Mutating a minibinder against a bacterial DUF2190 family protein

The target is a bacterial DUF2190 family protein, with the sequence MKSSFVYDESFRATADYSTKQYYAMKLGAEDYVTLAAAATDRCVGVLQNKPAAAGRGANVRILGITQAISDGSGTAIAVGDYVGPNSSGKMVKKATADYNAMGLALQASSADGTIIRVLLMPGAWFRTAGG

The starting minibinder has the sequence GDDDDDDEVRALFRFFMAMLKRFLKVLPPPHREEMMRLYRKFMKRHKERGEDDDEDIEEELREMMKEFMKVLRKILKS

Modelled complex:
Amino acid sequence: MKSSFVYDESFRATADYSTKQYYAMKLGAEDYVTLAAAATDRCVGVLQNKPAAAGRGANVRILGITQAISDGSGTAIAVGDYVGPNSSGKMVKKATADYNAMGLALQASSADGTIIRVLLMPGAWFRTAGG
Amino acid sequence: GDDDDDDEVRALFRFFMAMLKRFLKVLPPPHREEMMRLYRKFMKRHKERGEDDDEDIEEELREMMKEFMKVLRKILKS
């Protein structure tokens, strides 16, 4: 039998994120999460459900394999690339010195909006080029 | 679970601990000190449980993630 261990946590949504399933989320005030809005955002994980209003439960995956929306249209994402948010909360390729990487791409992306599998690495956003 | 699940959980545990060790190298001192205490606690707890109890490994990882998230929330809020 095959199953993948994941660690999800329940937060509160700051807004209607019903169209933002599989987007990168950052911590807001208290136990809230909000959609990533800048390429430099340090995100906690990837949204798994579709909270339809502020205050609704947001299930966020923090560790393990997740589906994640990507944008590989500008710089293609290859398997094994570090990925993290762009200004819309989609996964884009991150340089090795980029502190805001969220995980490793397990599938390639050459287009905007492609859902790919990502192995999430909590804490990766504190990486440096020297390791 | 069966052997495939146990191997995957062990791999994730090793991955998490390696990532945590790297995390310690880049954190500023107040956060590094708190994360270092957590790292040492996880290493001690894992050593005491032994490696032949696979259900304990998954439960251990979930408990570790809960504790890690408490520290991470402080860091991300700062």

All structures and binding outcomes here are computed predictions, not measurements.

Should a variant with Asp5 to Leu, Leu12 to Met, Phe23 to Ile and Lys66 to Ser go into affinity maturation? No; predicted binding falls below that of the starting design, which remains the running best. In the binder's first helix, Asp5 hydrogen-bonds to the backbone of target Ser3, Leu12 rests against target Phe5, and Phe23 meets target Gly123 and Phe126. In the third helix, Lys66 lies along target Tyr7. The variant cannot be placed reliably, so no single mutation can be blamed.

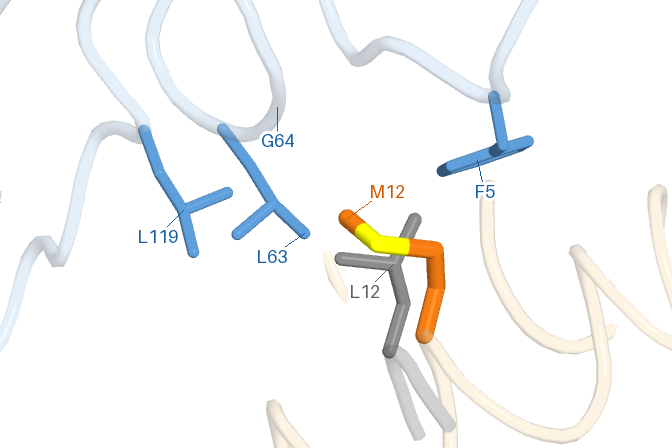
Leu12 to Met near target Phe5, Leu63, Gly64 and Leu119, with the old side chain gray, the new one orange and target residues blue. Dashes in these pictures mark polar contacts in a single prediction; a bond that most other predictions lack is treated as absent in the text.

Does a variant with Leu12 to Phe, Phe15 to Met, Arg73 to Gln and Leu76 to Ala bind better or worse than the running best? Worse; computed binding drops, and the variant is set aside. Beforehand, Leu12 and Phe15 touch target Phe5 and Met121, Arg73 forms salt bridges with target Glu9 and Asp31, and Leu76 meets target Leu27 and Trp125. No dependable complex emerges afterward. Glutamine lacks arginine's charge and alanine offers little surface, so either could contribute.

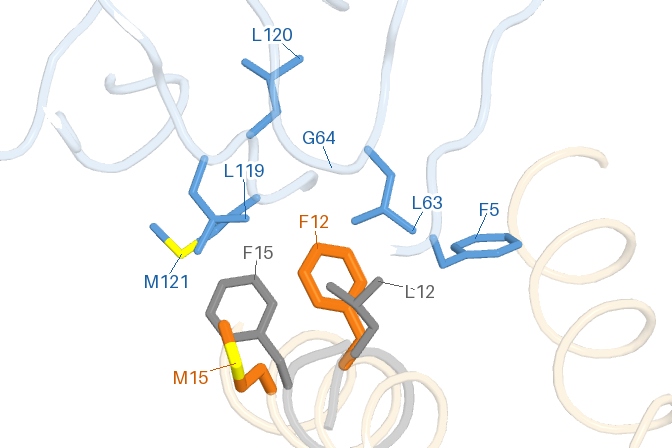
Leu12 to Phe and Phe15 to Met near target Phe5, Leu63, Leu119 and Met121.

Does the Glu58 to Val variant retain, exceed or fall short of the binding of the running best? It is predicted to fall short. Glu58, in the third helix, leans on target Phe5, and with valine the binding geometry becomes uncertain. A short, branched side chain may reach the ring poorly and suit the helix less well.

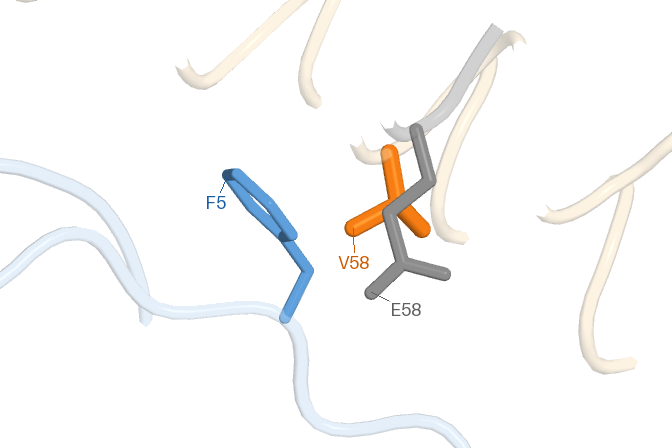
Glu58 to Val beside target Phe5.

Is Met65 to Gln worth taking forward? No; it seems to undermine modelled binding. Met65 extends from the third helix to target Tyr7 and Leu63, whereas the glutamine variant finds no convincing position. The two side chains are similar in length, which suggests that this hydrophobic patch tolerates a polar group badly.

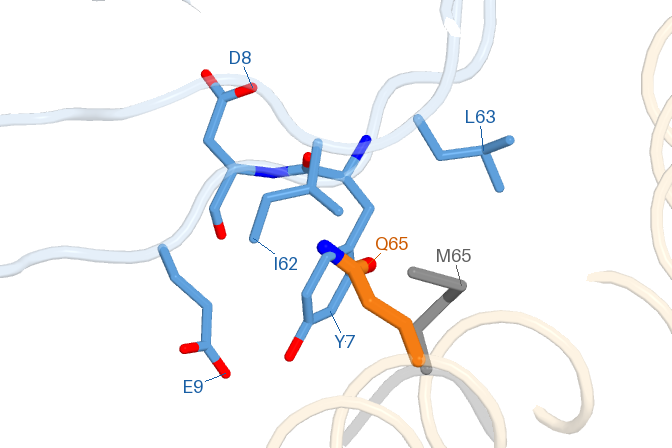
Met65 to Gln near target Tyr7, Ile62 and Leu63, with the variant laid onto the earlier design's pose.

Would Leu76 to His bind better or worse than the running best? Better; predicted binding improves, and this variant becomes the running best. Near the end of the third helix, leucine touches target Leu27 and Trp125. Histidine gives up Trp125 but keeps Leu27 and adds a hydrogen bond to the backbone of target Gly28. Its ring probably helps by combining a flat contact surface with a polar nitrogen.

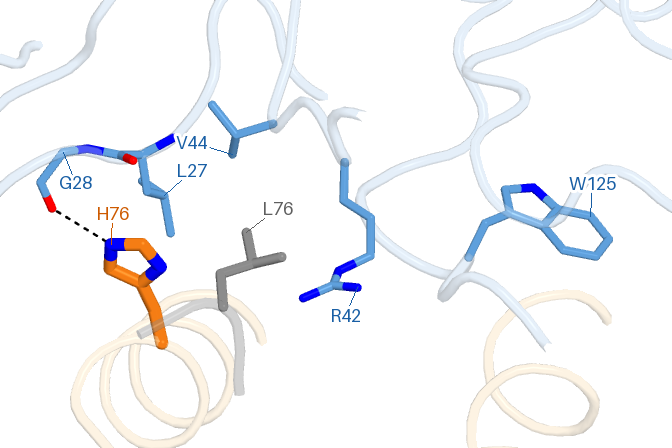
Leu76 to His near target Leu27, Gly28 and Trp125.

How does a variant with Asp5 to Glu and Glu8 to Phe compare with the running best? It exceeds it in predicted binding and takes its place. Both old residues, early in the first helix, only graze the start of the target chain. The longer Glu5 hydrogen-bonds to target Ser4 and to the backbone of Ser4 and Phe5. Phe8 nestles among target Met1, Ser3, Phe5, Ile65 and Leu119, and binder Arg62 gains a hydrogen bond to the backbone of target Val6. Added polar contacts and hydrophobic burial could both contribute.

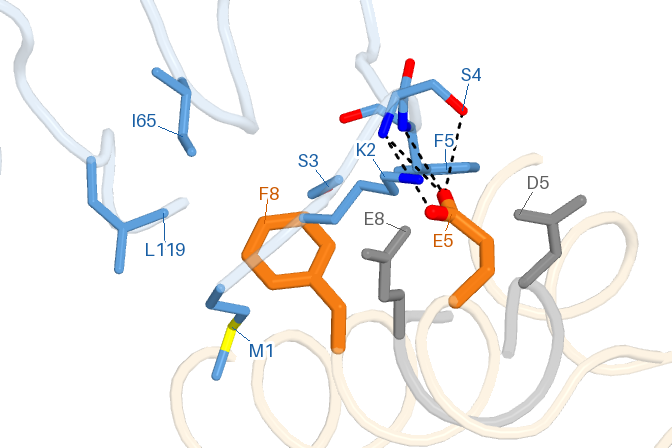
Asp5 to Glu and Glu8 to Phe near target Met1, Ser3, Ser4, Phe5, Ile65 and Leu119.

Should Asp4 to Glu go into affinity maturation? It is optional; computed binding seems unaffected, and the running best stays. At the start of the first helix, either acid just brushes target Lys2, so the extra length appears to add little.

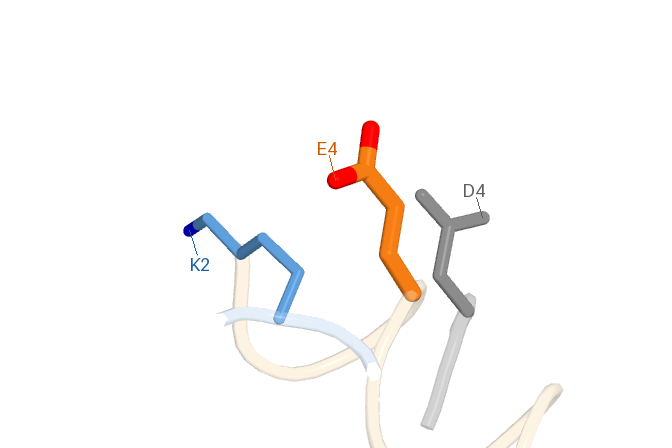
Asp4 to Glu beside target Lys2.

Does pairing Phe15 to Trp with Arg62 to Leu give better or worse binding? Far worse; predicted binding drops sharply. Phe15 sits against target Leu119 and Met121, while the larger tryptophan trades Leu119 for Leu104. Leu62 keeps arginine's contact with target Phe5 and adds Tyr7, but cannot hydrogen-bond to the Val6 backbone. Binder Met69 also loses touch with target Glu9. The missing bond, the bulkier ring or both may be responsible.

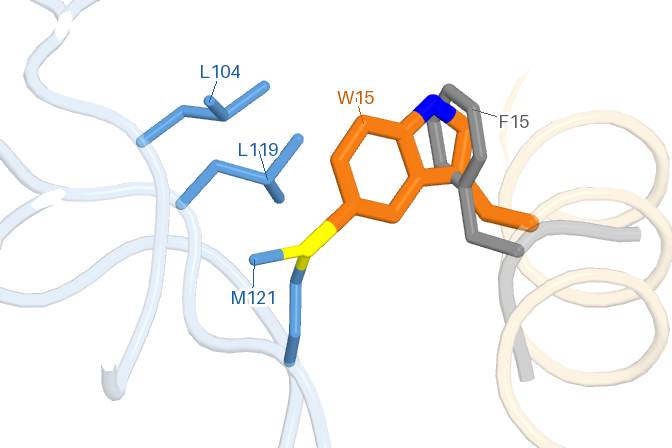
Phe15 to Trp near target Leu104, Leu119 and Met121.

Does a variant with Asp4 to Glu, Phe23 to Met, Val26 to Arg and Arg73 to Lys match the running best? It exceeds it in modelled binding, and all four mutations are carried forward. Late in the first helix, Met23 settles against target Gly123 and Phe126, where phenylalanine had only skimmed Gly123. Val26 had no stable partner, but Arg26 forms a salt bridge with target Asp98 and lies along Phe126 and Arg127, despite the latter's like charge.

Lys73 preserves the salt bridge to target Glu9 and adds contact with Phe11, while binder Lys77 pairs with target Glu30. Glu4 still only grazes target Lys2 and was neutral alone, so the gain probably lies among the other three mutations.

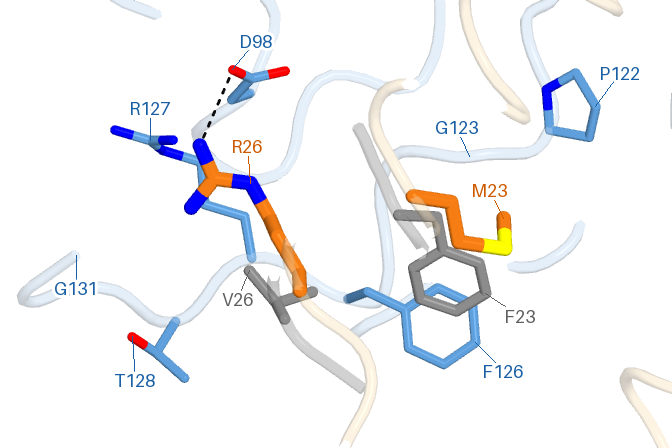
Val26 to Arg and Phe23 to Met near target Asp98, Gly123, Phe126 and Arg127.

Should Phe8 to Tyr, Met19 to Leu, Met65 to Asp and Lys73 to Leu advance together? No; they severely undermine predicted binding. In the running best, Phe8 contacts target Ser3, Phe5 and Ile65, Met19 touches target Met121, Met65 covers target Tyr7, Ile62 and Leu63, and Lys73 pairs with target Glu9. The variant has no trustworthy placement. A charge at position 65 is suspect, given the earlier glutamine result, and leucine cannot form a salt bridge.

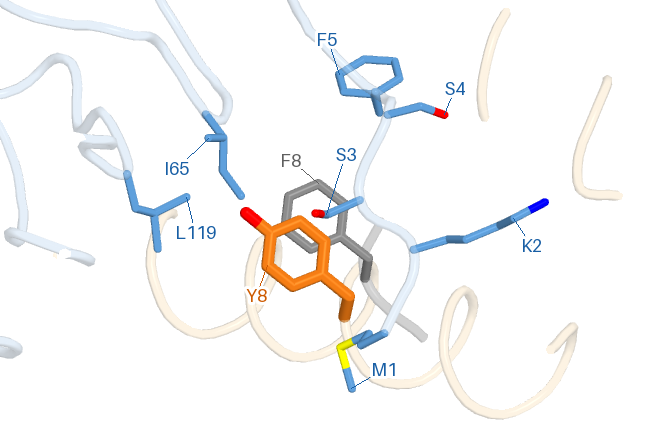
Phe8 to Tyr near target Ser3, Phe5 and Ile65, with the variant laid onto the earlier design's pose.

Would Leu12 to Trp, Arg26 to Gln, Glu58 to Met and Leu61 to His together bind better or worse? Much worse, by prediction. Binder Leu12, Glu58 and Leu61 surround target Phe5, with the leucines also reaching target Gly64 and Leu63, respectively. The variant's position is unresolved. Added bulk and polarity may disturb this cluster, and Gln26 lacks the charge to pair with target Asp98.

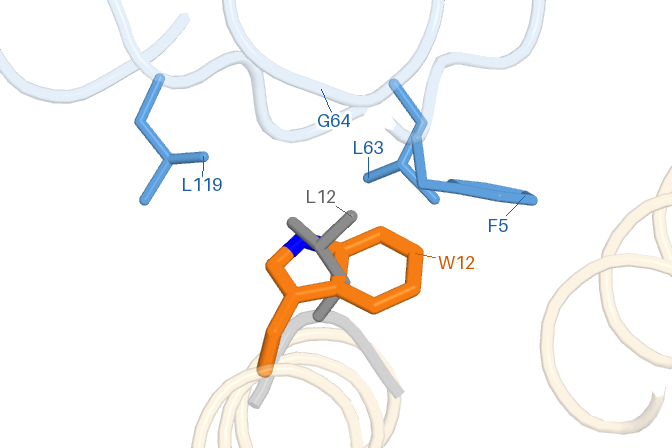
Leu12 to Trp near target Phe5, Leu63 and Gly64, with the variant laid onto the earlier design's pose.

Does a variant with Leu12 to Lys and Phe15 to Tyr retain the binding of the running best? It is computed to fall far short. The original residues touch target Phe5, Gly64 and Met121, and no credible complex forms without them. Putting a charge and a hydroxyl against this largely nonpolar surface is probably costly, although their effects cannot be separated.

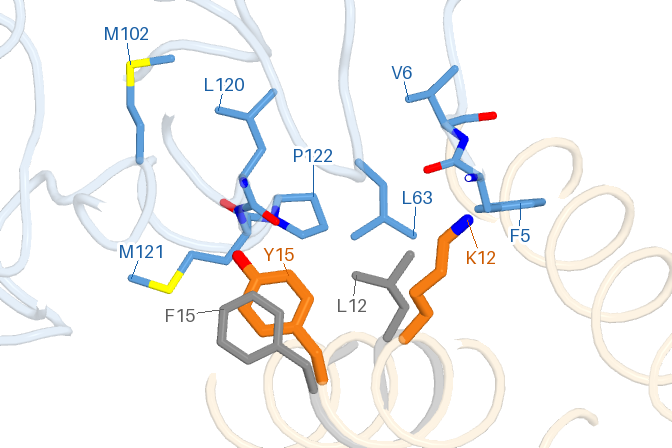
Leu12 to Lys and Phe15 to Tyr near target Phe5, Leu63 and Met121, with the variant laid onto the earlier design's pose.

Does Phe68 to Tyr belong in affinity maturation? Yes; it seems to boost predicted binding, giving a new running best. Either ring extends from the third helix to target Pro122, and the hydroxyl gains no evident partner on the target. However, binder Phe15, Phe16 and Met19 now reach target Leu104, Leu63 and Pro122, respectively. The benefit may be indirect, through a better seating of the first helix.

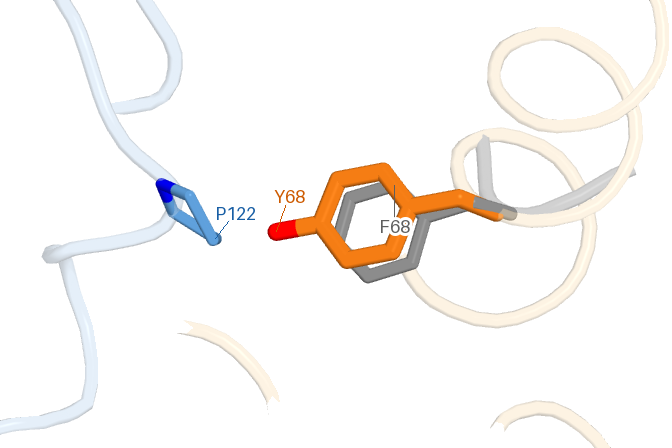
Phe68 to Tyr beside target Pro122.

Is Met43 to Arg better or worse than the running best? Neither; modelled binding is about the same, and methionine stays. Position 43 lies in the second helix, where neither side chain engages the target consistently.

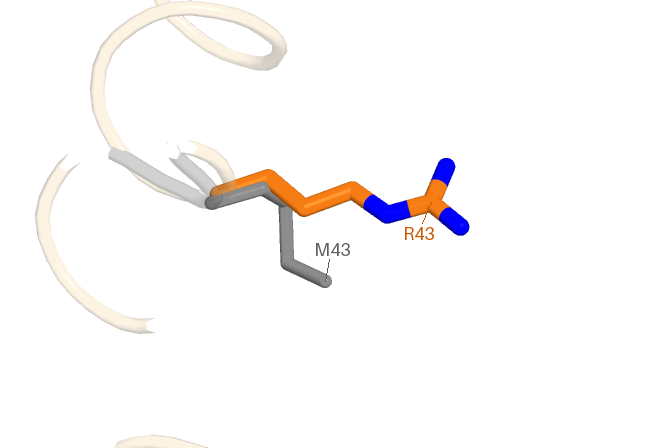
Met43 to Arg, with no target residue close enough to be drawn.

How does a variant with Glu58 to Gln, Lys66 to Gly, Lys73 to Glu and Lys77 to Phe measure up? Its predicted binding falls far short of the running best. Along the third helix, Gln58 still touches target Phe5, but Gly66 nearly loses target Tyr7. Glu73 gives up target Glu9 and Phe11 and only brushes Leu27. Phe77 contacts target Ala29 and Glu30 without lysine's salt bridge to Glu30. Removing positive charge opposite these acids plausibly hurts, and glycine may also loosen the helix.

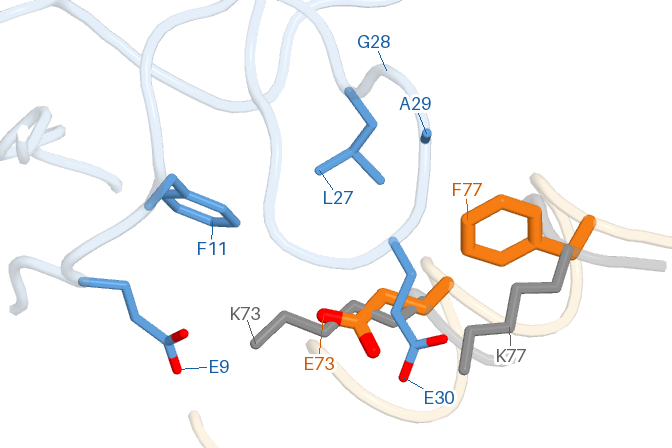
Lys73 to Glu and Lys77 to Phe near target Glu9, Phe11, Leu27 and Glu30.

Should Ala11 to Phe be taken forward? It is optional; computed binding seems unchanged, so alanine stays. Alanine makes no lasting target contact from the first helix, whereas the new ring reaches target Leu119. Binder Arg22 meanwhile loses its hydrogen bond to target Tyr82, which may offset the gain.

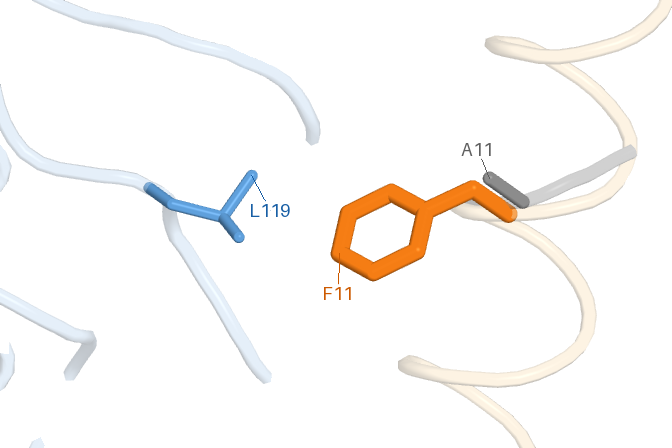
Ala11 to Phe beside target Leu119.

Does a variant with Asp2 to Pro, Phe16 to Leu, Arg22 to Ala and His76 to Glu bind better or worse? Worse; predicted binding drops. Position 2, in the opening loop, has no steady partner either way. Leu16 loses phenylalanine's contact with target Leu63 and scarcely reaches Pro122, while Ala22 gives up target Tyr82 and Phe126. Glu76 keeps target Leu27 but exchanges the Gly28 hydrogen bond for a salt bridge with target Arg42, which apparently cannot make up for the losses.

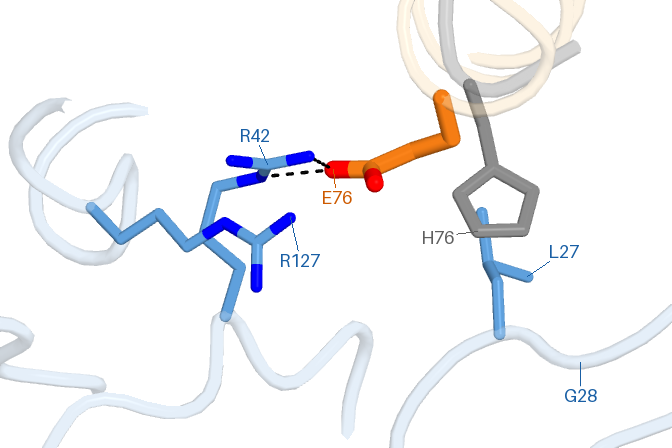
His76 to Glu near target Leu27, Gly28 and Arg42.

Does Arg62 to Glu retain, exceed or fall short of the binding of the running best? It falls short in the prediction. Arginine lies against target Phe5 and hydrogen-bonds to the Val6 backbone, while glutamate touches only target Tyr7. Binder Arg22 also loses its bond to target Tyr82. Like the earlier leucine, glutamate cannot donate a hydrogen bond, which suggests that this backbone contact matters.

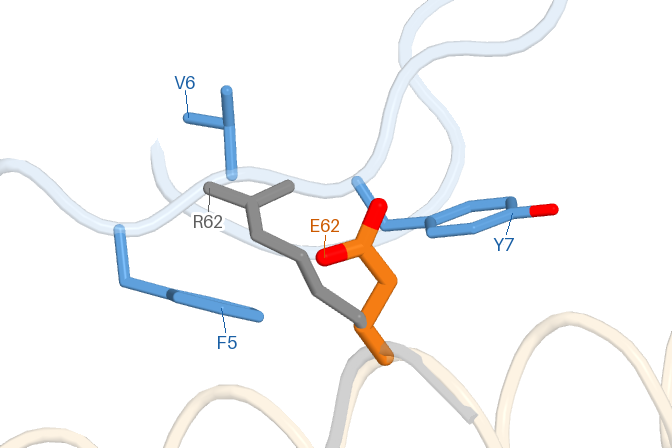
Arg62 to Glu near target Phe5, Val6 and Tyr7.

The best design overall carries Asp4 to Glu, Asp5 to Glu, Glu8 to Phe, Phe23 to Met, Val26 to Arg, Phe68 to Tyr, Arg73 to Lys and Leu76 to His. It is predicted to bind far better than the start, with a confidently modelled interface, and its sequence is GDDEEDDFVRALFRFFMAMLKRMLKRLPPPHREEMMRLYRKFMKRHKERGEDDDEDIEEELREMMKEYMKVLKKIHKS

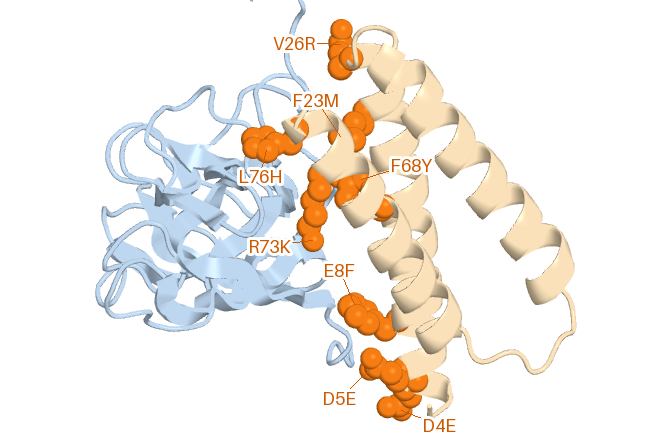
The final complex, with the target pale blue, the binder pale orange and side chains that differ from the start as orange spheres.

The predictions favor a hydrophobic face built from the binder's first and third helices. Phe8, Val9, Leu12 and Leu61 gather around target Phe5 alongside Glu58, and Met65 covers target Tyr7 and Leu63. Phe15, Phe16, Met19 and Tyr68 meet the surface around target Met121 and Pro122, while Met23 and Leu72 extend the face to target Trp125.

Around that face, they favor polar side chains with specific partners: binder Glu5 with target Ser4, Arg62 with the target Val6 backbone, His76 with the target Gly28 backbone, and Arg22 with target Tyr82. Positive charges at binder positions 26, 73 and 77 complement target Asp98, Glu9 and Glu30.

They argue against a polar residue at binder position 65, valine at 58 and loss of arginine at 62. Replacing Leu12 or Phe15, or removing the positive charge at 73, also looks risky, although those mutations were only tried alongside others. The substitutions at positions 4, 11 and 43 make little predicted difference.